Researcher: The target is a DUF1795 domain-containing protein from Burkholderiales, possibly just one domain of it: MRKKLYTSLAATIVATALALPAAADAADLDTACFSIHLPDKWSASPDSIEVATNTDGLDAVVTCVRLKGSPEPKDQRDELMQQRLDNEAQYLGNYGRDHDMSVVQPPKRRKIGRFESLMFSVWQRRDGSRFMRYSFLHERAALVAEISYRPSQQAVVDRFVRDSLDRVRWKPHANWDAAY

The starting design is a 75-residue minibinder: MTEKQRERRIRIMENKLYIILQYGPKISKEGLREFVEEFIEDVKAMLEYIKKHGFSNKAFLKFLKKVDKVLKEVL

Computed backbone of the complex, before any changes:
Amino acid sequence: MRKKLYTSLAATIVATALALPAAADAADLDTACFSIHLPDKWSASPDSIEVATNTDGLDAVVTCVRLKGSPEPKDQRDELMQQRLDNEAQYLGNYGRDHDMSVVQPPKRRKIGRFESLMFSVWQRRDGSRFMRYSFLHERAALVAEISYRPSQQAVVDRFVRDSLDRVRWKPHANWDAAY
Amino acid sequence: MTEKQRERRIRIMENKLYIILQYGPKISKEGLREFVEEFIEDVKAMLEYIKKHGFSNKAFLKFLKKVDKVLKEVL
């Protein structure tokens, strides 16, 4: 009886383990709100689930934000998004003047599938380094990211945005119904 | 904690500060308070680490100036 149980349990564990890599998060950055696939040369930092790191020394800080309630109606959503763009432009403009930064890409909206809430901006610091601020707004959550890099790394960052951040997989449960 | 790890912690806290400023109206009062409390605990933990190990971190001091400015505007 024990040998039969161990054999059956071992077969189950092996089958589960094989299925897990196919659906597993081994190459993912996994947060409370979402997961993102990490492309070649990127991995989750051992120090924090909010950090993805590249073999070339890039770090992306990626945070989930839980939002209250249902999405606004479409006409209110567009107005609110424009207000957020204006607020972000003003915030970063003030911040840039205080820190001697210049604009490479002013804040703008993007559409990915049915979501029209994406914003991103790119700024250049005094030392020539850049940072990108990226937001992907979902119905009850947002992905908010910051990536600091050198101009020579722009293509690596653009690929990470296209292949990882733009392709975020939103979690369907629990944190979505936390109305405060 | 290494210098790289400290830099990452500061960048995480800066991202949270940005979230408070830009998305605060989208978060309920209770949710925002919880998020701000978590943020304050992150800052306190970093301060305690600095106090215990006796080092100066210019990036963190610059970050604290930002936090002070924002809190004066919010509180």

Where does it sit?

Modeller: Its first helix lies across the target's strands, over Val61, Thr63, Val65 and Val144. Acidic target residues, including Asp47 and Asp59, lie toward one end, and a target helix bearing Arg84, Glu88 and Tyr91 runs alongside. All structures and outcomes here are computed, not measured. Each variant is compared with the incumbent, the best design so far.

Researcher: In the binder's first helix, Lys16 grazes target Glu50 and Leu21 rests on target Tyr91. Would K16R+L21Q help or hurt?

Modeller: Neither, by prediction. Arg16 forms a salt bridge with Glu50, while Gln21 only brushes Tyr91 and the binder's third helix loses some packing. Gains and losses may cancel. The starting design remains the incumbent.

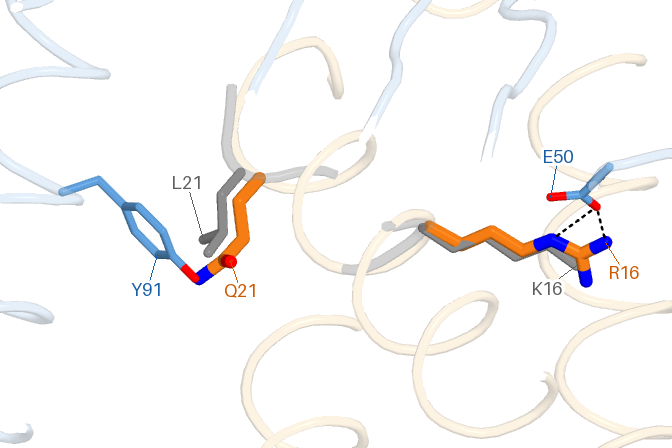
K16R+L21Q beside target Glu50 and Tyr91, with old side chains gray, new ones orange and target residues blue. Each close-up shows one of several predicted models, with close polar atoms joined by dashes; a bond that most other predictions lack is treated as absent in the text.

Researcher: Binder Lys62, in the third helix, lies against target His99. Can I order K62R without losing binding?

Modeller: Binding is expected to hold steady. Arginine packs on His99 too, so one long, positive side chain seems to stand in for another. The incumbent stays.

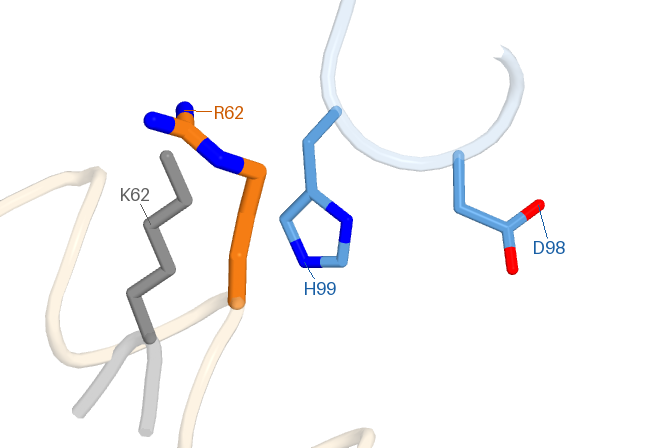
K62R with target Asp98 and His99.

Researcher: Binder Lys4 pairs with target Asp59, and Glu34, in the second helix, skims target Arg66 and Tyr180. How does K4R+E34R rank?

Modeller: Level with the incumbent in the predictions, so it is not kept. Arg4 retains the salt bridge and reaches target Thr53 and Gly57, while Arg34 hydrogen-bonds to the Tyr180 backbone. Some packing disappears elsewhere, perhaps offsetting these additions.

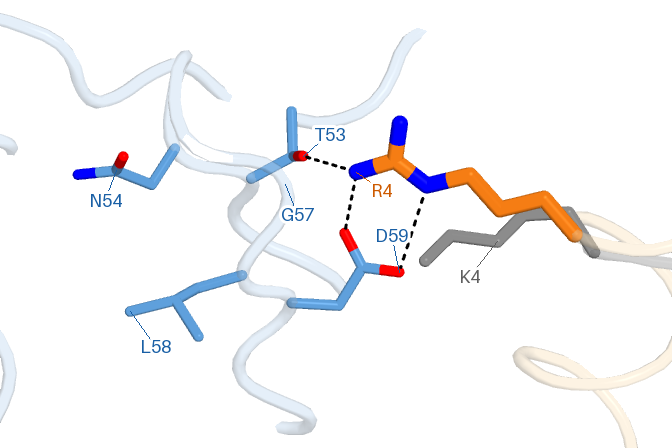
K4R with target Thr53, Gly57, Asp59 and their neighbours.

Researcher: Binder Arg8 forms salt bridges with target Asp47 and Asp59 and a hydrogen bond with target Ser45. Any penalty from R8P?

Modeller: Yes, a predicted penalty, and the binder can no longer be placed reliably. Proline has no charge to offer the aspartates and no backbone amide hydrogen to sustain the helix. Either could explain the loss.

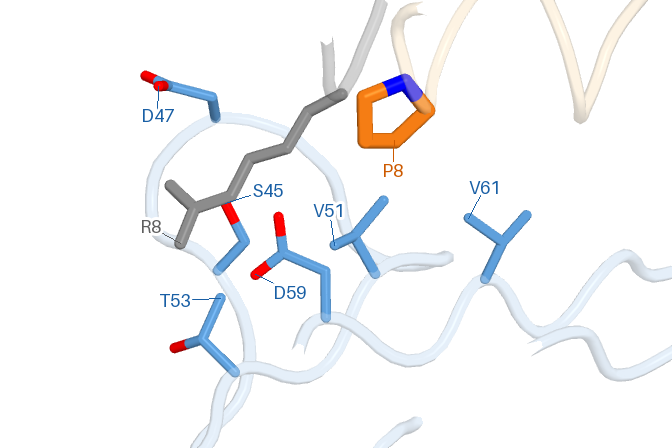
R8P with target Ser45, Asp47, Asp59 and nearby residues.

Researcher: Gly31, in the binder's second helix, is just within reach of target Tyr180, and binder Lys62 rests on target His99. Would G31M+K62D be preferred?

Modeller: No, the incumbent is predicted to bind better. Met31 only grazes target Arg66, Asp62 finds no stable partner, and the binder shifts. A short, negative side chain may suit position 62 less than lysine or arginine, particularly near target Asp98, but the methionine could also be responsible.

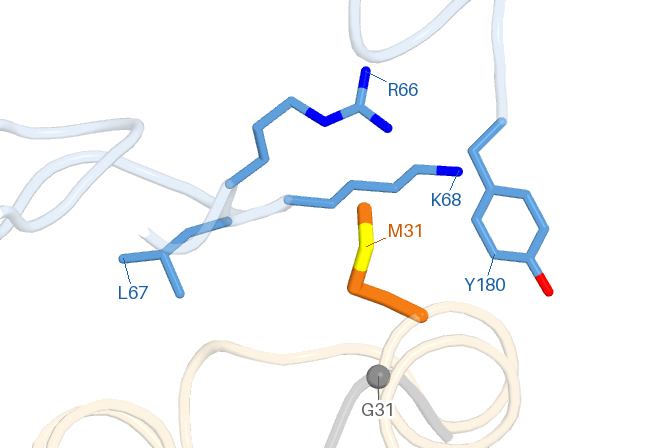
G31M with target Arg66, Leu67, Lys68 and Tyr180.

Researcher: Binder Gln22 lightly touches Arg84, Asn87, Glu88 and Tyr91 on the target's helix. Does Q22H tend to improve or spoil binding?

Modeller: It seems to do neither in the model. The histidine ring settles against Tyr91, and binder Pro25 gains a backbone hydrogen bond to target Lys68, but these apparently add little. Gln22 stays.

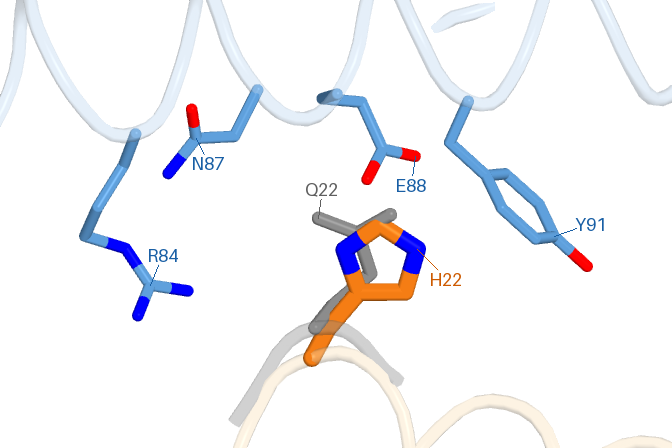
Q22H with target Arg84, Asn87, Glu88 and Tyr91.

Researcher: Binder Ile19 packs on the target's strands at Thr63, Val65 and Val144, while binder Glu34 has only glancing contacts. Would I19W+E34R help or hurt?

Modeller: Hurt, according to the prediction. Trp19 packs on target Cys64, Val65 and Val144, and Arg34 bonds to the backbone of target Ala178. The binder moves, and its Arg8 and Arg11 lose hydrogen bonds. E34R appeared in a neutral variant earlier, so suspicion falls on tryptophan being too bulky here, though it is not tested alone.

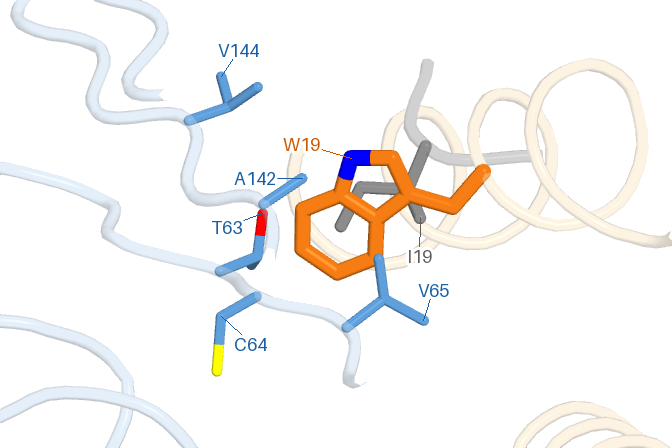
I19W with target Thr63, Cys64, Val65, Ala142 and Val144.

Researcher: Binder Arg11 bridges target Asp59 and Glu146, bonds to the Asp59 backbone and lies on target Val61. Can I order R11P without worry?

Modeller: No, predicted binding drops sharply, with no dependable placement. Proline removes both the charge and the long packing surface, and probably distorts the main binding helix as well. The result cannot separate these effects.

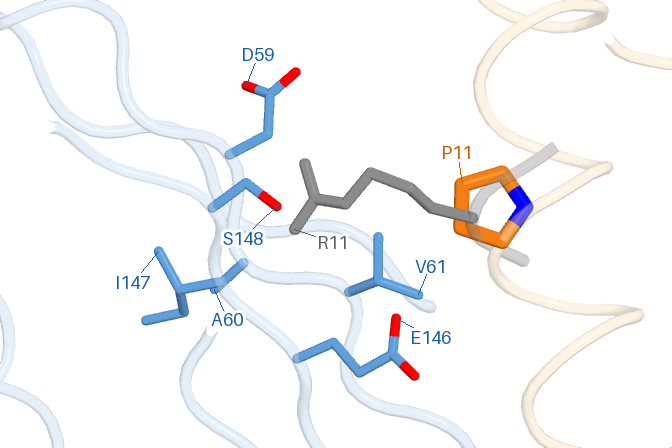
R11P with target Asp59, Val61, Glu146 and their neighbours.

Researcher: In the first helix, binder Gln5 packs against target Asp47 and hydrogen-bonds to it, while Gly24 has no consistent contact. Where does Q5H+G24F rank?

Modeller: Above the incumbent in predicted binding, so both replacements carry forward. His5 keeps the packing without the hydrogen bond, and Phe24 has no consistent contact either. The binder shifts, bringing its Asn15 into a hydrogen bond with target Glu146. Replacing a flexible glycine might steady the helix, but the contacts do not clearly explain the gain or assign it to either replacement.

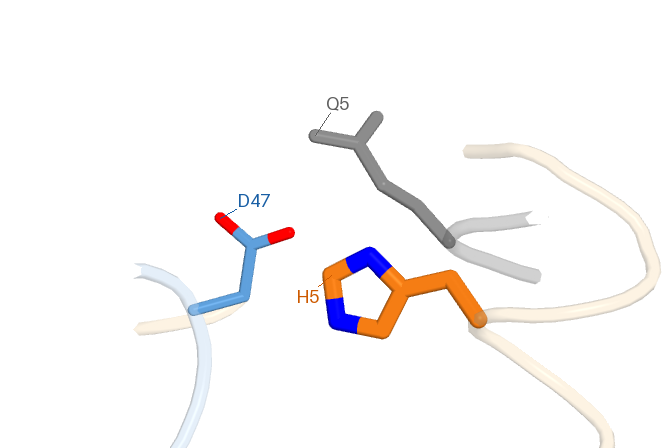
Q5H with target Asp47.

Researcher: Binder Asn15 now packs on target Thr63 and Val144 and hydrogen-bonds to target Arg133 and Glu146. His5 rests on target Asp47. Any penalty from H5Q+N15L?

Modeller: Yes, the model predicts one. Gln5 recovers its hydrogen bond, and Leu15 packs on target Val61, Thr63, Val144 and Glu146. But leucine cannot hydrogen-bond through its side chain, and the binder shifts, costing its Tyr23 a bond to the target's His138 backbone. The lost polar contacts may matter, as may undoing His5.

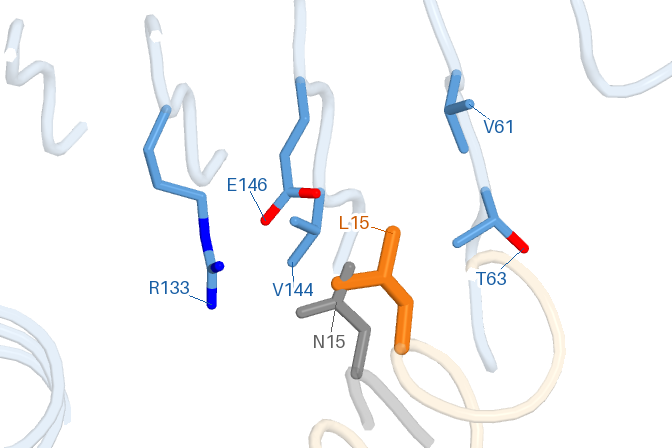
N15L, alongside H5Q in this variant, with target Val61, Thr63, Arg133, Val144 and Glu146.

Researcher: N15L+F24G changes that same asparagine and restores glycine where binder Phe24 has no regular target contact. Would it be preferred?

Modeller: No, the incumbent again has the better predicted binding. Leu15 packs on the strands, Gly24 finds no partner, and binder Tyr23 loses its hold on target His138. Leucine is common to both variants, suggesting that position 15 benefits from a polar group near target Arg133 and Glu146. Each also undoes part of the earlier winning pair, however, so that remains an inference.

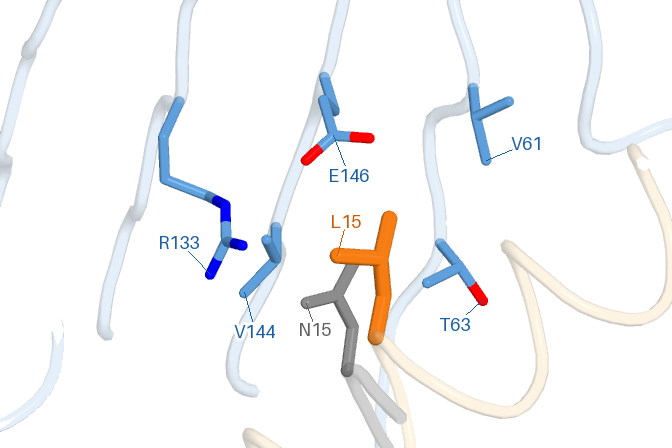
N15L, here paired with F24G, near target Val61, Thr63, Arg133, Val144 and Glu146.

Researcher: In the incumbent, binder Arg8 packs on target Val51 and pairs with target Asp59, while binder Lys26 bonds to the backbone of target Glu139. Does R8V+K26T improve or spoil binding?

Modeller: It is predicted to spoil it. Val8 hardly reaches Asp59, and Thr26 makes a backbone hydrogen bond with target Lys68 as the binder shifts. Valine, like proline, gives up the salt bridge, which points toward a need for positive charge at position 8. K26T may contribute too.

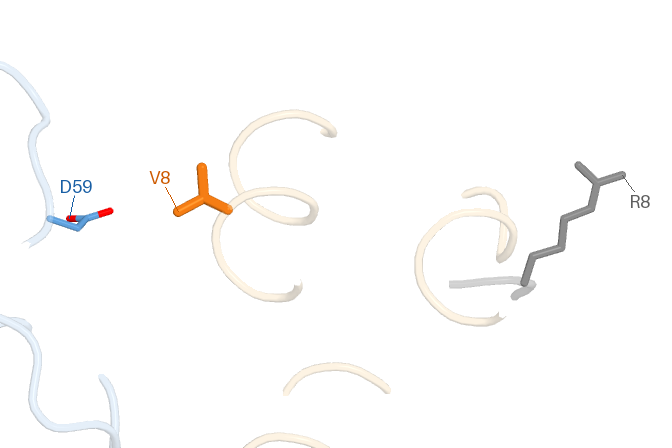
R8V with target Asp59, the old binder superimposed on the new pose.

Researcher: Binder Tyr23 nestles among target Leu67, Arg84, Leu137, His138 and Ala142, bonding to the His138 backbone. Leu71, in the binder's third helix, packs on target Val65 and Leu67. Would Y23R+L71I help or hurt?

Modeller: It is expected to hurt. Arg23 keeps Leu67 and pairs with target Glu72 but leaves the rest of the pocket, while Ile71 loses steady contact. A salt bridge is probably poor compensation for a ring filling a largely nonpolar pocket, although both positions change together.

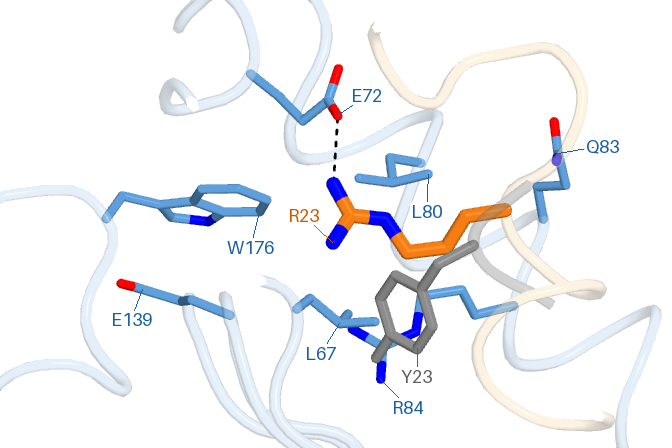
Y23R with target Leu67, Glu72, Arg84, Glu139 and nearby residues.

Researcher: Can I order L71N alone, given that binder Leu71 rests on target Val65 and Leu67?

Modeller: Yes, predicted binding holds steady, though the incumbent stays. Asn71 makes no lasting contact, and the binder shifts so that its Ile20 packs on Leu67 instead. Leu71's packing appears dispensable, which makes Y23R the likelier cause of the previous loss.

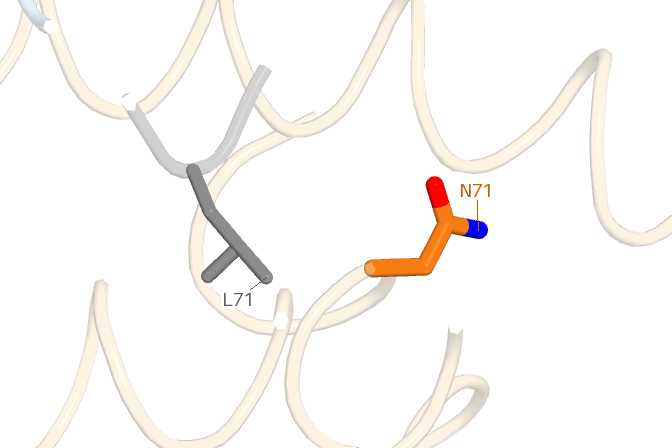
L71N with the old binder overlaid on the new pose and no target residue near enough to draw.

Researcher: In the third helix, binder Leu64 has no stable target contact and Glu73 just brushes target Lys68. How does L64R+E73V rank?

Modeller: Higher in the predictions, making it the new incumbent. Arg64 comes to the fringe of target Ser48 and Glu50, and Val73 still only brushes Lys68. The pair makes the binder more positive, which might suit the acidic part of the site, but such faint contacts do not explain the gain or show which replacement matters.

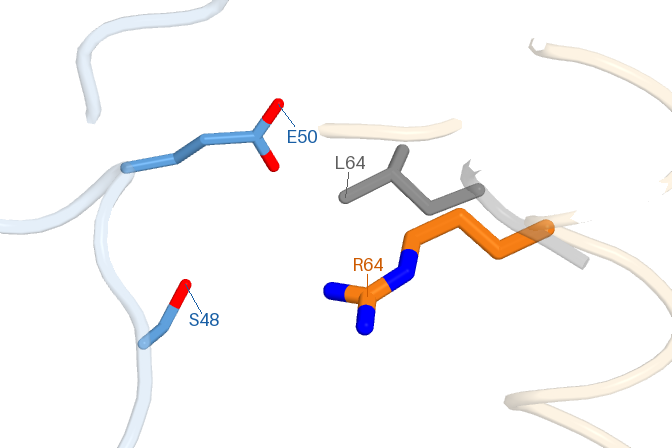
L64R with target Ser48 and Glu50.

Researcher: Binder Ile12 packs on target Glu50 and Val61. Binder Lys72 lies against the like-charged target Arg66 and makes a backbone hydrogen bond with target Lys68. Any penalty from I12N+K72Y?

Modeller: A large predicted penalty, and the placement is too uncertain to read new contacts. Asparagine plausibly removes a nonpolar support from the middle of the binding helix, but a bulky tyrosine could also disturb the binder's far end. Neither replacement is kept.

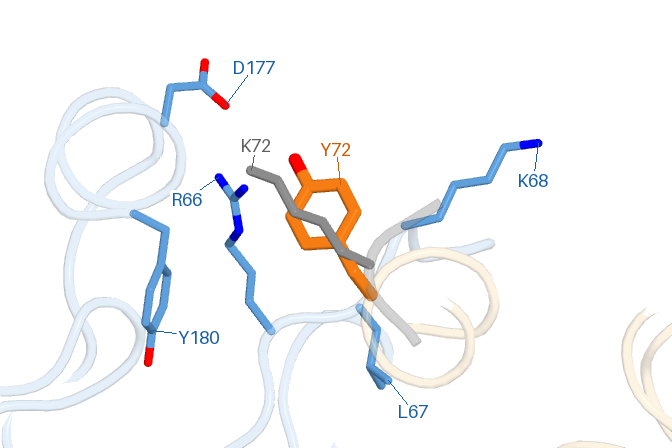
K72Y, overlaid on the earlier design's pose, with target Arg66, Leu67, Lys68, Asp177 and Tyr180.

Researcher: Binder Tyr23 still fills the pocket of target Leu67, Leu137, His138 and Ala142, with its bond to the His138 backbone. Would Y23F be preferred?

Modeller: No, neither is predicted to bind better, so tyrosine stays. Phe23 loses the hydrogen bond but keeps packing on Leu67, Leu137 and His138. Together with the arginine variant, this suggests the ring matters more than its hydroxyl.

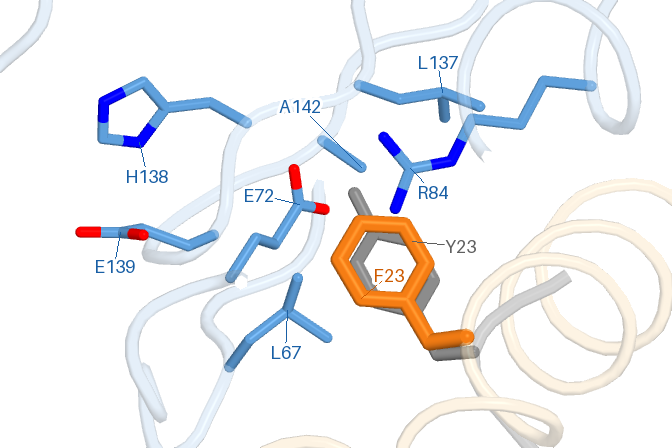
Y23F with target Leu67, Leu137, His138, Ala142 and their neighbours.

Researcher: Phe39, in the binder's second helix, makes no sustained contact with the target. Does F39R improve or spoil binding?

Modeller: It improves predicted binding and is carried forward. Arg39 has no sustained contact either. Meanwhile, binder Arg11 regains its salt bridge and backbone hydrogen bond with target Asp59, packs on target Val61 and no longer crowds target Arg133, though binder Ile12 and Asn15 give up some contact. The effect is presumably indirect, through overall charge or helix packing.

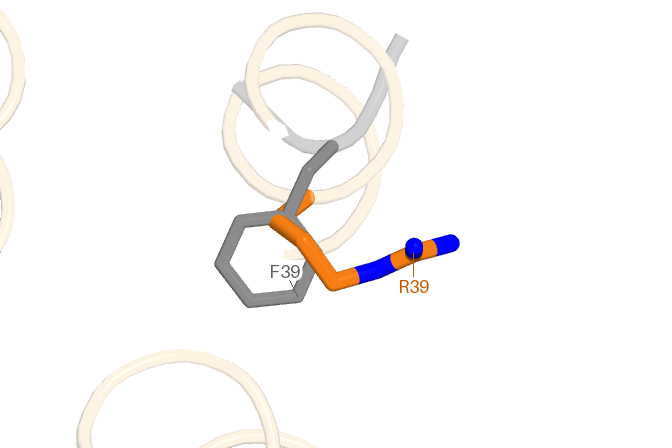
F39R with the old binder overlaid on the new pose and no target residue within drawing distance.

Researcher: Which design is best overall?

Modeller: The one carrying Q5H+G24F+F39R+L64R+E73V, which is predicted to bind far better than the start and has a confidently modelled interface: MTEKHRERRIRIMENKLYIILQYFPKISKEGLREFVEERIEDVKAMLEYIKKHGFSNKAFLKFRKKVDKVLKVVL

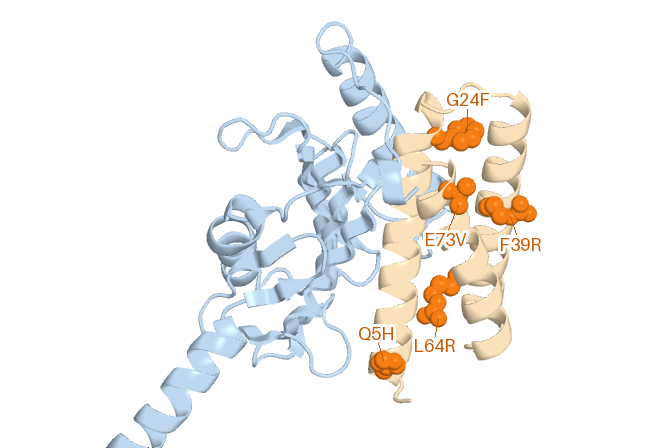
The final complex, with the target pale blue, the binder pale orange and side chains that differ from the start as orange spheres.

Researcher: What does this target want from a binder?

Modeller: The predictions favor an unbroken first helix whose chemistry follows the target's surface. At the acidic end, they favor positive side chains: binder Arg8 and Arg11 against target Asp47, Asp59 and Glu146, with lysine or arginine at position 4. Over the strands, they lean toward isoleucine-sized nonpolar residues at binder positions 12 and 19 and a polar asparagine at 15, though that evidence comes from paired replacements. Binder Tyr18, never varied, bonds to target Glu88 and Ser135. Position 23 appears to want an aromatic ring, tyrosine or phenylalanine, against target Leu67, Leu137 and His138.

The modelled gains come from positions at the edge of the interface or away from it, so those are worth varying while the central contacts are preserved. Extra contacts alone do not guarantee improvement. The predictions argue against proline at binder positions 8 and 11 and, more tentatively, against valine at 8, asparagine at 12, leucine at 15, tryptophan at 19 and arginine at 23.